Designing a minibinder for a DUF1488 family protein

The target is a DUF1488 family protein from an unclassified Caballeronia.

Target sequence: MKAAPSESHFQLTRHGVAFAILKDGLRVECVILLEALQQCFWLDLPAHDERIRQCFVDGYARVRAVAERKSRVASSDMIRLTPTDFLRR

Starting binder: SRELLPSENKAALKEIRKAMKKLKKVEDPDEFEDGFLVIYNAMVGHAKASKSKKFKASLRKLFKKLMRIWADHVERQEALRRAQ

All structures and binding changes described here are computational predictions, and none has been confirmed by measurement.

Q: With the starting binder as the baseline, what does Asn41Asp in helix 2 do?

A: It is predicted to weaken binding greatly. Asn41 hydrogen-bonds to the backbone of target Leu87, whereas the variant cannot be placed reliably on the target. Aspartate may fit poorly because it adds a charge and lacks the amide's hydrogen-bond donor.

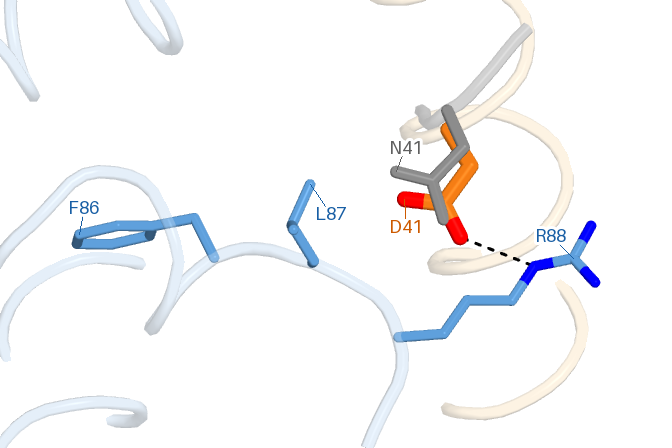
Asn41Asp beside target Phe86, Leu87 and Arg88, with the old side chain gray, the new one orange and target residues blue. Throughout, dashed lines are the polar contacts of just the one model drawn; the discussion ignores those that don't recur across predictions.

Q: How does Met67Gln in helix 3 fare?

A: The variant is far less likely to bind, by the model. Met67 rests against target Phe41, Gly59 and Arg62. No dependable binding arrangement emerges with glutamine, which suggests that this patch prefers a nonpolar side chain.

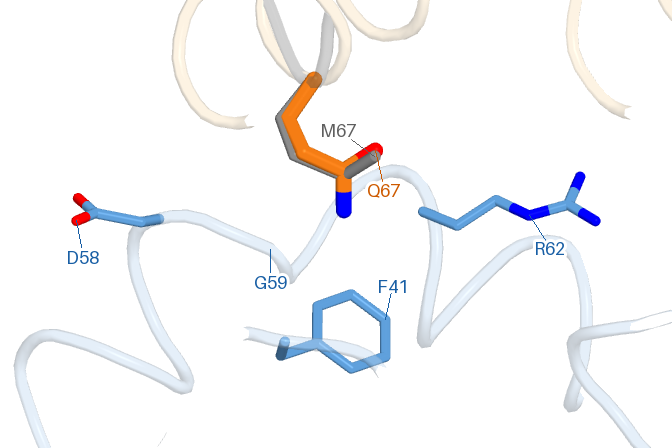
Met67Gln overlaid on the baseline pose, with target Phe41, Asp58, Gly59 and Arg62.

Q: What happens with Asp34Trp in helix 2?

A: Predicted binding weakens sharply. Asp34 forms a salt bridge with target Arg89, while tryptophan finds no lasting partner. Binder Glu33 also loses its bridges to target Arg62 and Arg69 and its packing against Arg89, so the cost probably extends beyond one charge pair.

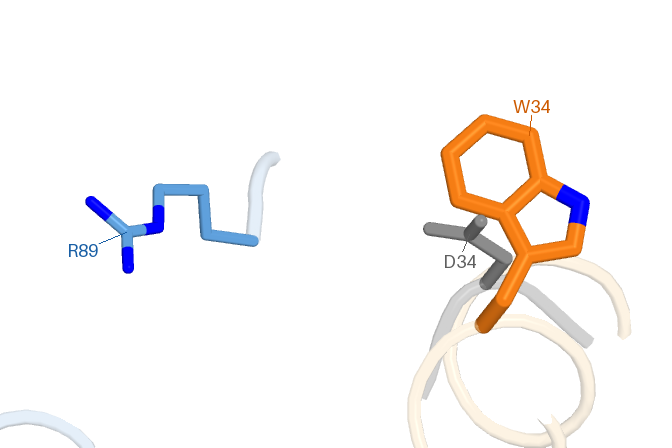
Asp34Trp with target Arg89.

Q: And Glu33Phe, one position earlier?

A: This too is predicted to weaken binding greatly. Glu33 pairs with target Arg62, Arg69 and Arg89, and the variant's placement is uncertain. An uncharged ring presumably cannot replace a carboxylate among these positive charges.

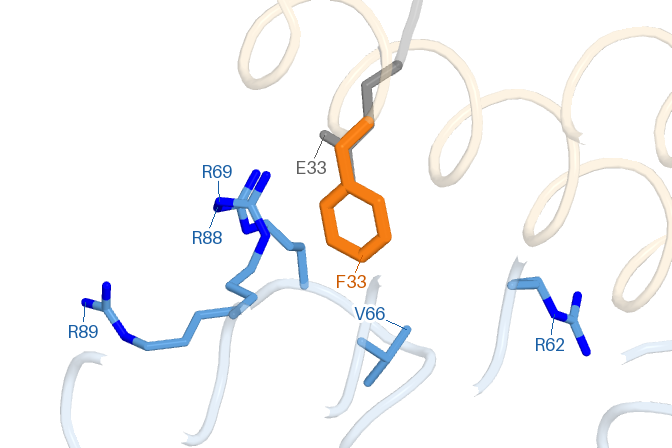
Glu33Phe with target Arg62, Val66, Arg69, Arg88 and Arg89.

Q: What about Asp30Phe, also in helix 2?

A: By the model, the variant is less likely to bind. Asp30 lies against target Arg89 and forms a salt bridge with it. Phenylalanine only grazes that arginine, apparently offering little in exchange.

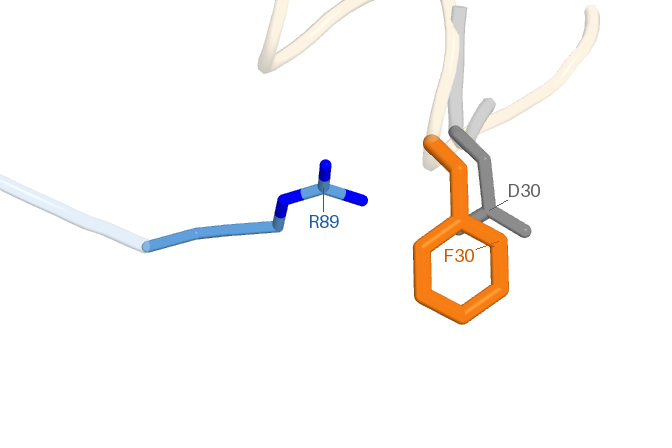
Asp30Phe with target Arg89.

Q: How does Asp30Trp compare with the baseline?

A: Predicted binding is about the same. Tryptophan gives up the salt bridge but still lies against target Arg89, and a backbone hydrogen bond now links them. These contacts may compensate where phenylalanine's could not. The baseline keeps Asp30.

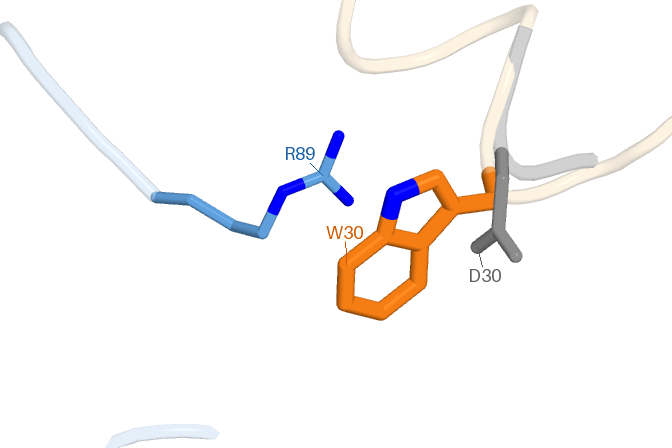
Asp30Trp with target Arg89.

Q: What follows from Ala71Glu in helix 3?

A: The model makes binding much less likely. Alanine just brushes target Ala61, and glutamate makes fuller contact, but binder Glu33 loses its bridges to target Arg62 and Arg69. The larger, charged residue may shift how the binder sits.

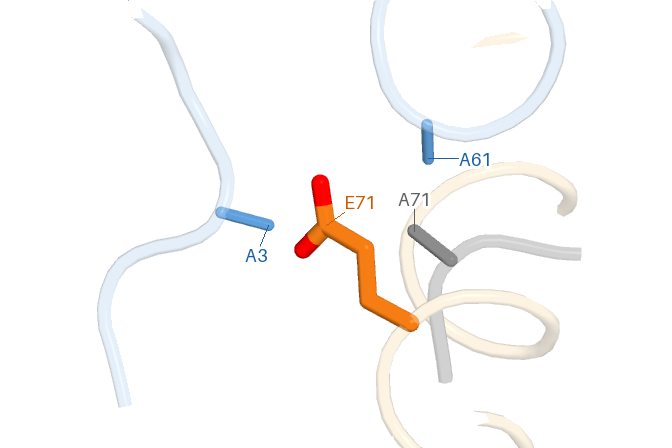
Ala71Glu with target Ala3 and Ala61.

Q: What is the effect of Leu37Asn in helix 2?

A: It is predicted to weaken binding. Leucine lies along target Arg88 and Arg89, whereas asparagine hydrogen-bonds to target Arg62. Packing also disappears between binder Glu33 and target Arg89, and between binder Met67 and target Arg62. The new bond seems insufficient to repay those losses.

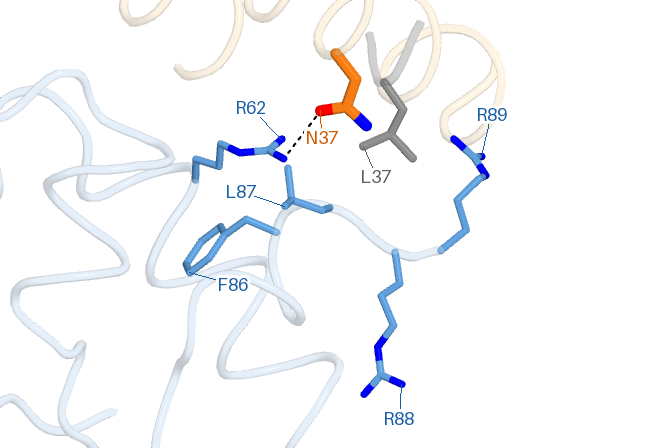
Leu37Asn with target Arg62 and Phe86 through Arg89.

Q: What does Arg60Lys in helix 3 bring?

A: It is predicted to strengthen binding, and it joins the baseline. Both residues lean on target Trp42, pair with Asp44 and sit near the target's like-charged Arg51. Meanwhile, binder Lys64 loses its bridge to target Asp58. These contacts do not explain the gain.

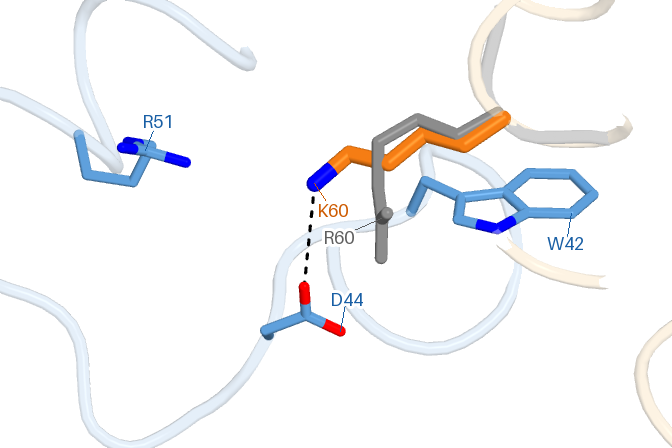
Arg60Lys with target Trp42, Asp44 and Arg51.

Q: On this baseline, how does Glu33Asp in helix 2 fare?

A: Binding becomes far less likely, by the model. Glutamate reaches target Arg62, Arg69 and Arg89, but aspartate yields no trustworthy complex. It has the same charge on a side chain one carbon shorter, so reach appears to matter here.

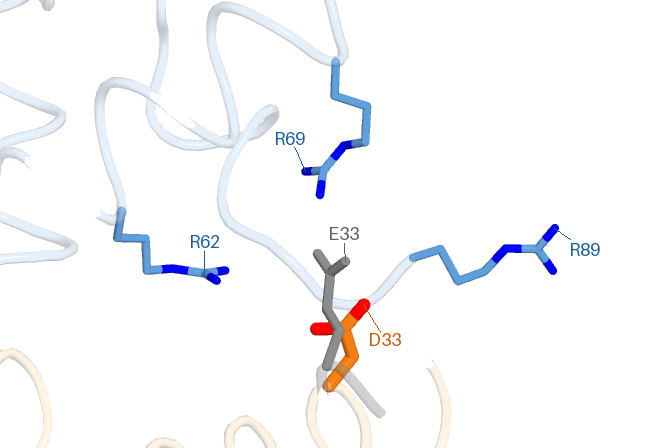
Glu33Asp with target Arg62, Arg69 and Arg89.

Q: What happens with Trp70Tyr in helix 3?

A: The variant is more likely to bind, by the model, and becomes the baseline. Both rings cover target Ala61, Arg62 and Ala65, but tyrosine hydrogen-bonds to Arg62 where tryptophan bonded to the Ala61 backbone. Its hydroxyl can accept as well as donate a hydrogen bond, which may suit the arginine.

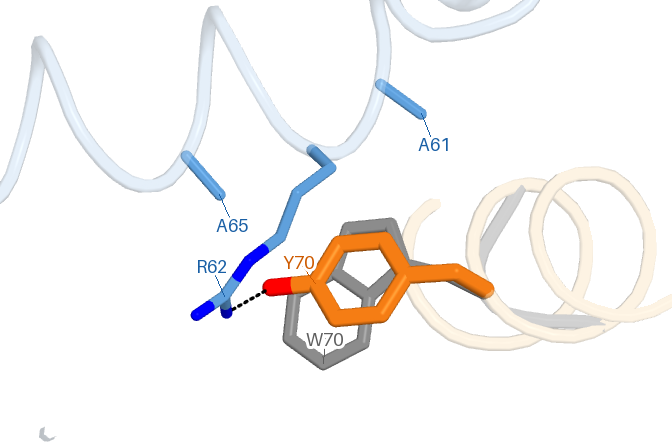
Trp70Tyr with target Ala61, Arg62 and Ala65.

Q: What does Tyr40Pro in helix 2 do?

A: The substitution is predicted to strengthen binding and is carried forward. Tyrosine touches target Cys40 and hydrogen-bonds to its backbone, while proline makes no persistent contact. Binder Met43 also leaves target Trp42. However, binder Lys64 regains its bridge to target Asp58, and binder Met67 now meets that aspartate too. Proline often bends helices, so it may let helix 3 settle more favorably.

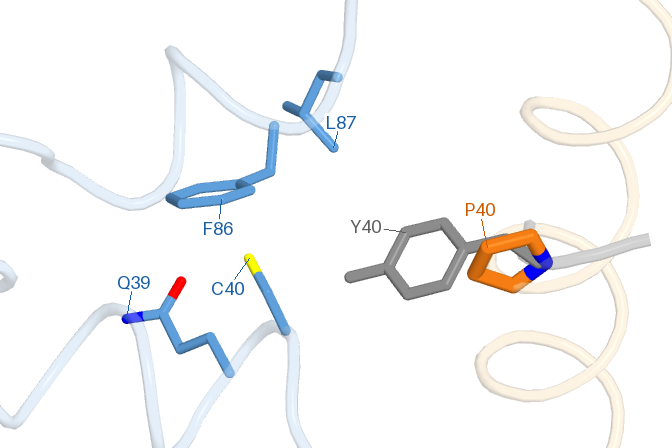
Tyr40Pro with target Gln39, Cys40, Phe86 and Leu87.

Q: How about Lys64His in helix 3?

A: Predicted binding hardly changes, and Lys64 stays. Its salt bridge to target Asp58 gives way to a glancing contact from histidine. That bridge therefore seems dispensable, and is unlikely to explain the proline's benefit alone.

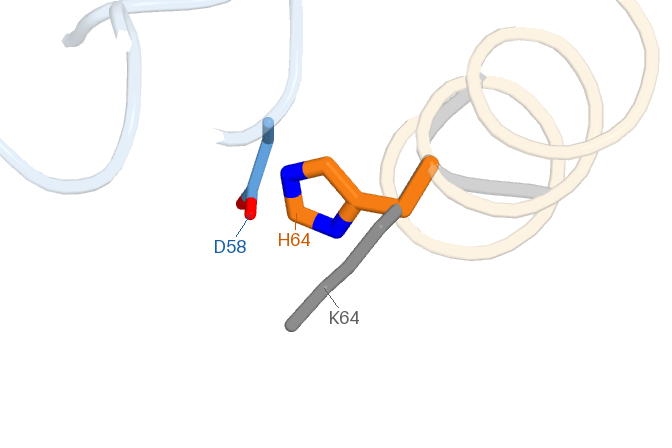
Lys64His with target Asp58.

Q: What comes of Arg82Lys, near the end of helix 3?

A: The variant is about as likely to bind, by the model, and is not adopted. Neither residue holds onto the target. Binder Asp34 loses its packing against target Arg89, at no evident cost.

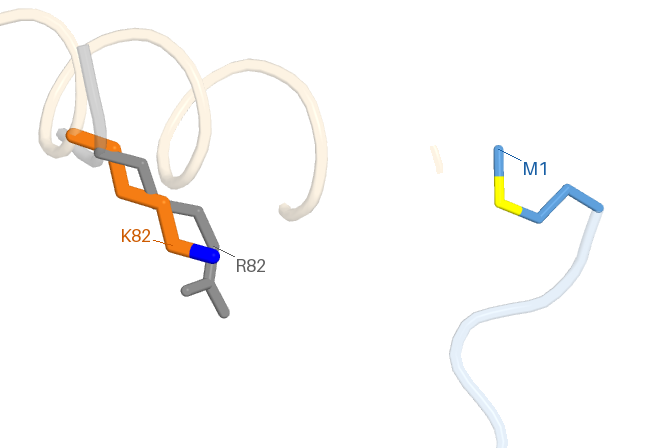
Arg82Lys with target Met1.

Q: And Arg82Ile at the same position?

A: Predicted binding is again essentially unchanged, so Arg82 remains. Isoleucine also lacks a regular target partner, suggesting that charge matters little here.

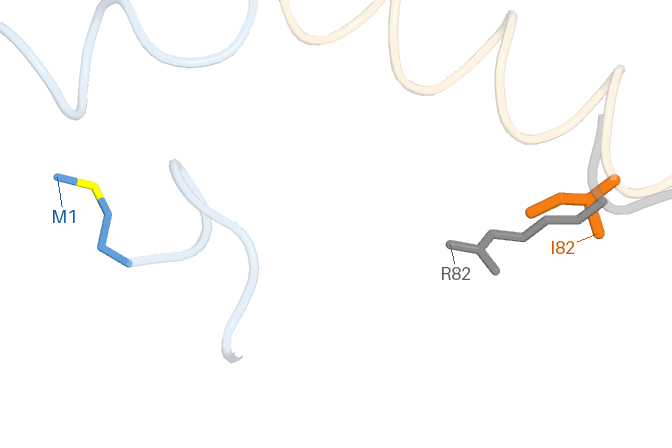
Arg82Ile with target Met1.

Q: What does Lys51Ser, in a binder loop, do?

A: It leaves predicted binding about level and is not kept. Neither lysine nor serine engages the target consistently, which probably explains the indifference.

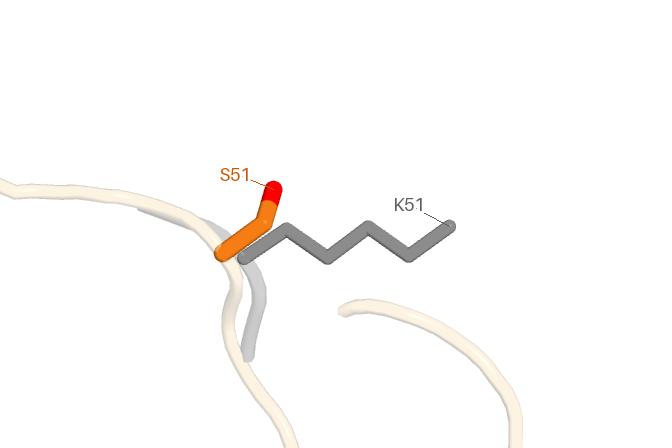
Lys51Ser, with no target residue near enough to be drawn.

The best design overall carries Tyr40Pro + Arg60Lys + Trp70Tyr. By the model, it is far more likely to bind than the starting binder, and its interface is predicted with confidence.

Final binder: SRELLPSENKAALKEIRKAMKKLKKVEDPDEFEDGFLVIPNAMVGHAKASKSKKFKASLKKLFKKLMRIYADHVERQEALRRAQ

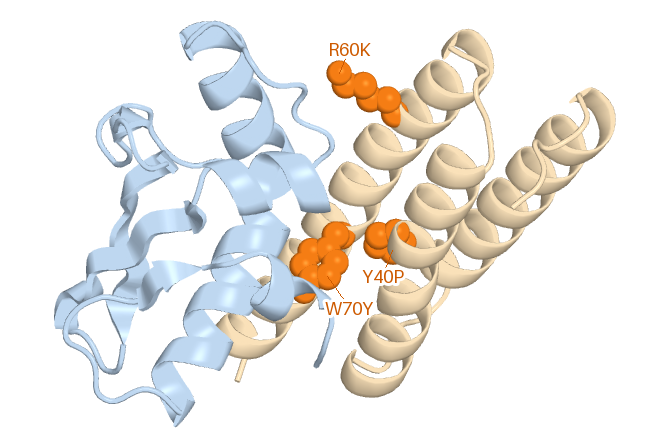
The whole final complex, with the target pale blue, the binder pale orange and the side chains from Tyr40Pro + Arg60Lys + Trp70Tyr as orange spheres.

On binder helix 2, the predictions favor acidic residues facing the target's arginines. Position 33 appears to need both the charge and the length of glutamate, which pairs with target Arg62 in the final complex. Asp30 and Asp34 pair with target Arg89, although tryptophan is tolerated at 30. Nonpolar Phe36 and Leu37 add packing against target Arg62, Arg88 and Arg89. Proline is preferred to tyrosine at 40, probably for an indirect reason.

On helix 3, they favor nonpolar Leu59, Phe63 and Met67 around target Phe41 and Trp42, though of these only Met67 is varied. They also favor lysine at 60 beside target Asp44, and tyrosine at 70 against target Arg62. In the final model, binder Glu75 meets the target's first three residues and binder Glu78 pairs with target Arg64, but neither is tested. Binder positions 51, 64 and 82 tolerate the substitutions tried. The predictions argue against shortening Glu33, putting phenylalanine at 30 or 33 or tryptophan at 34, placing polar amides at 37 or 67, and adding acidic side chains at 41 or 71.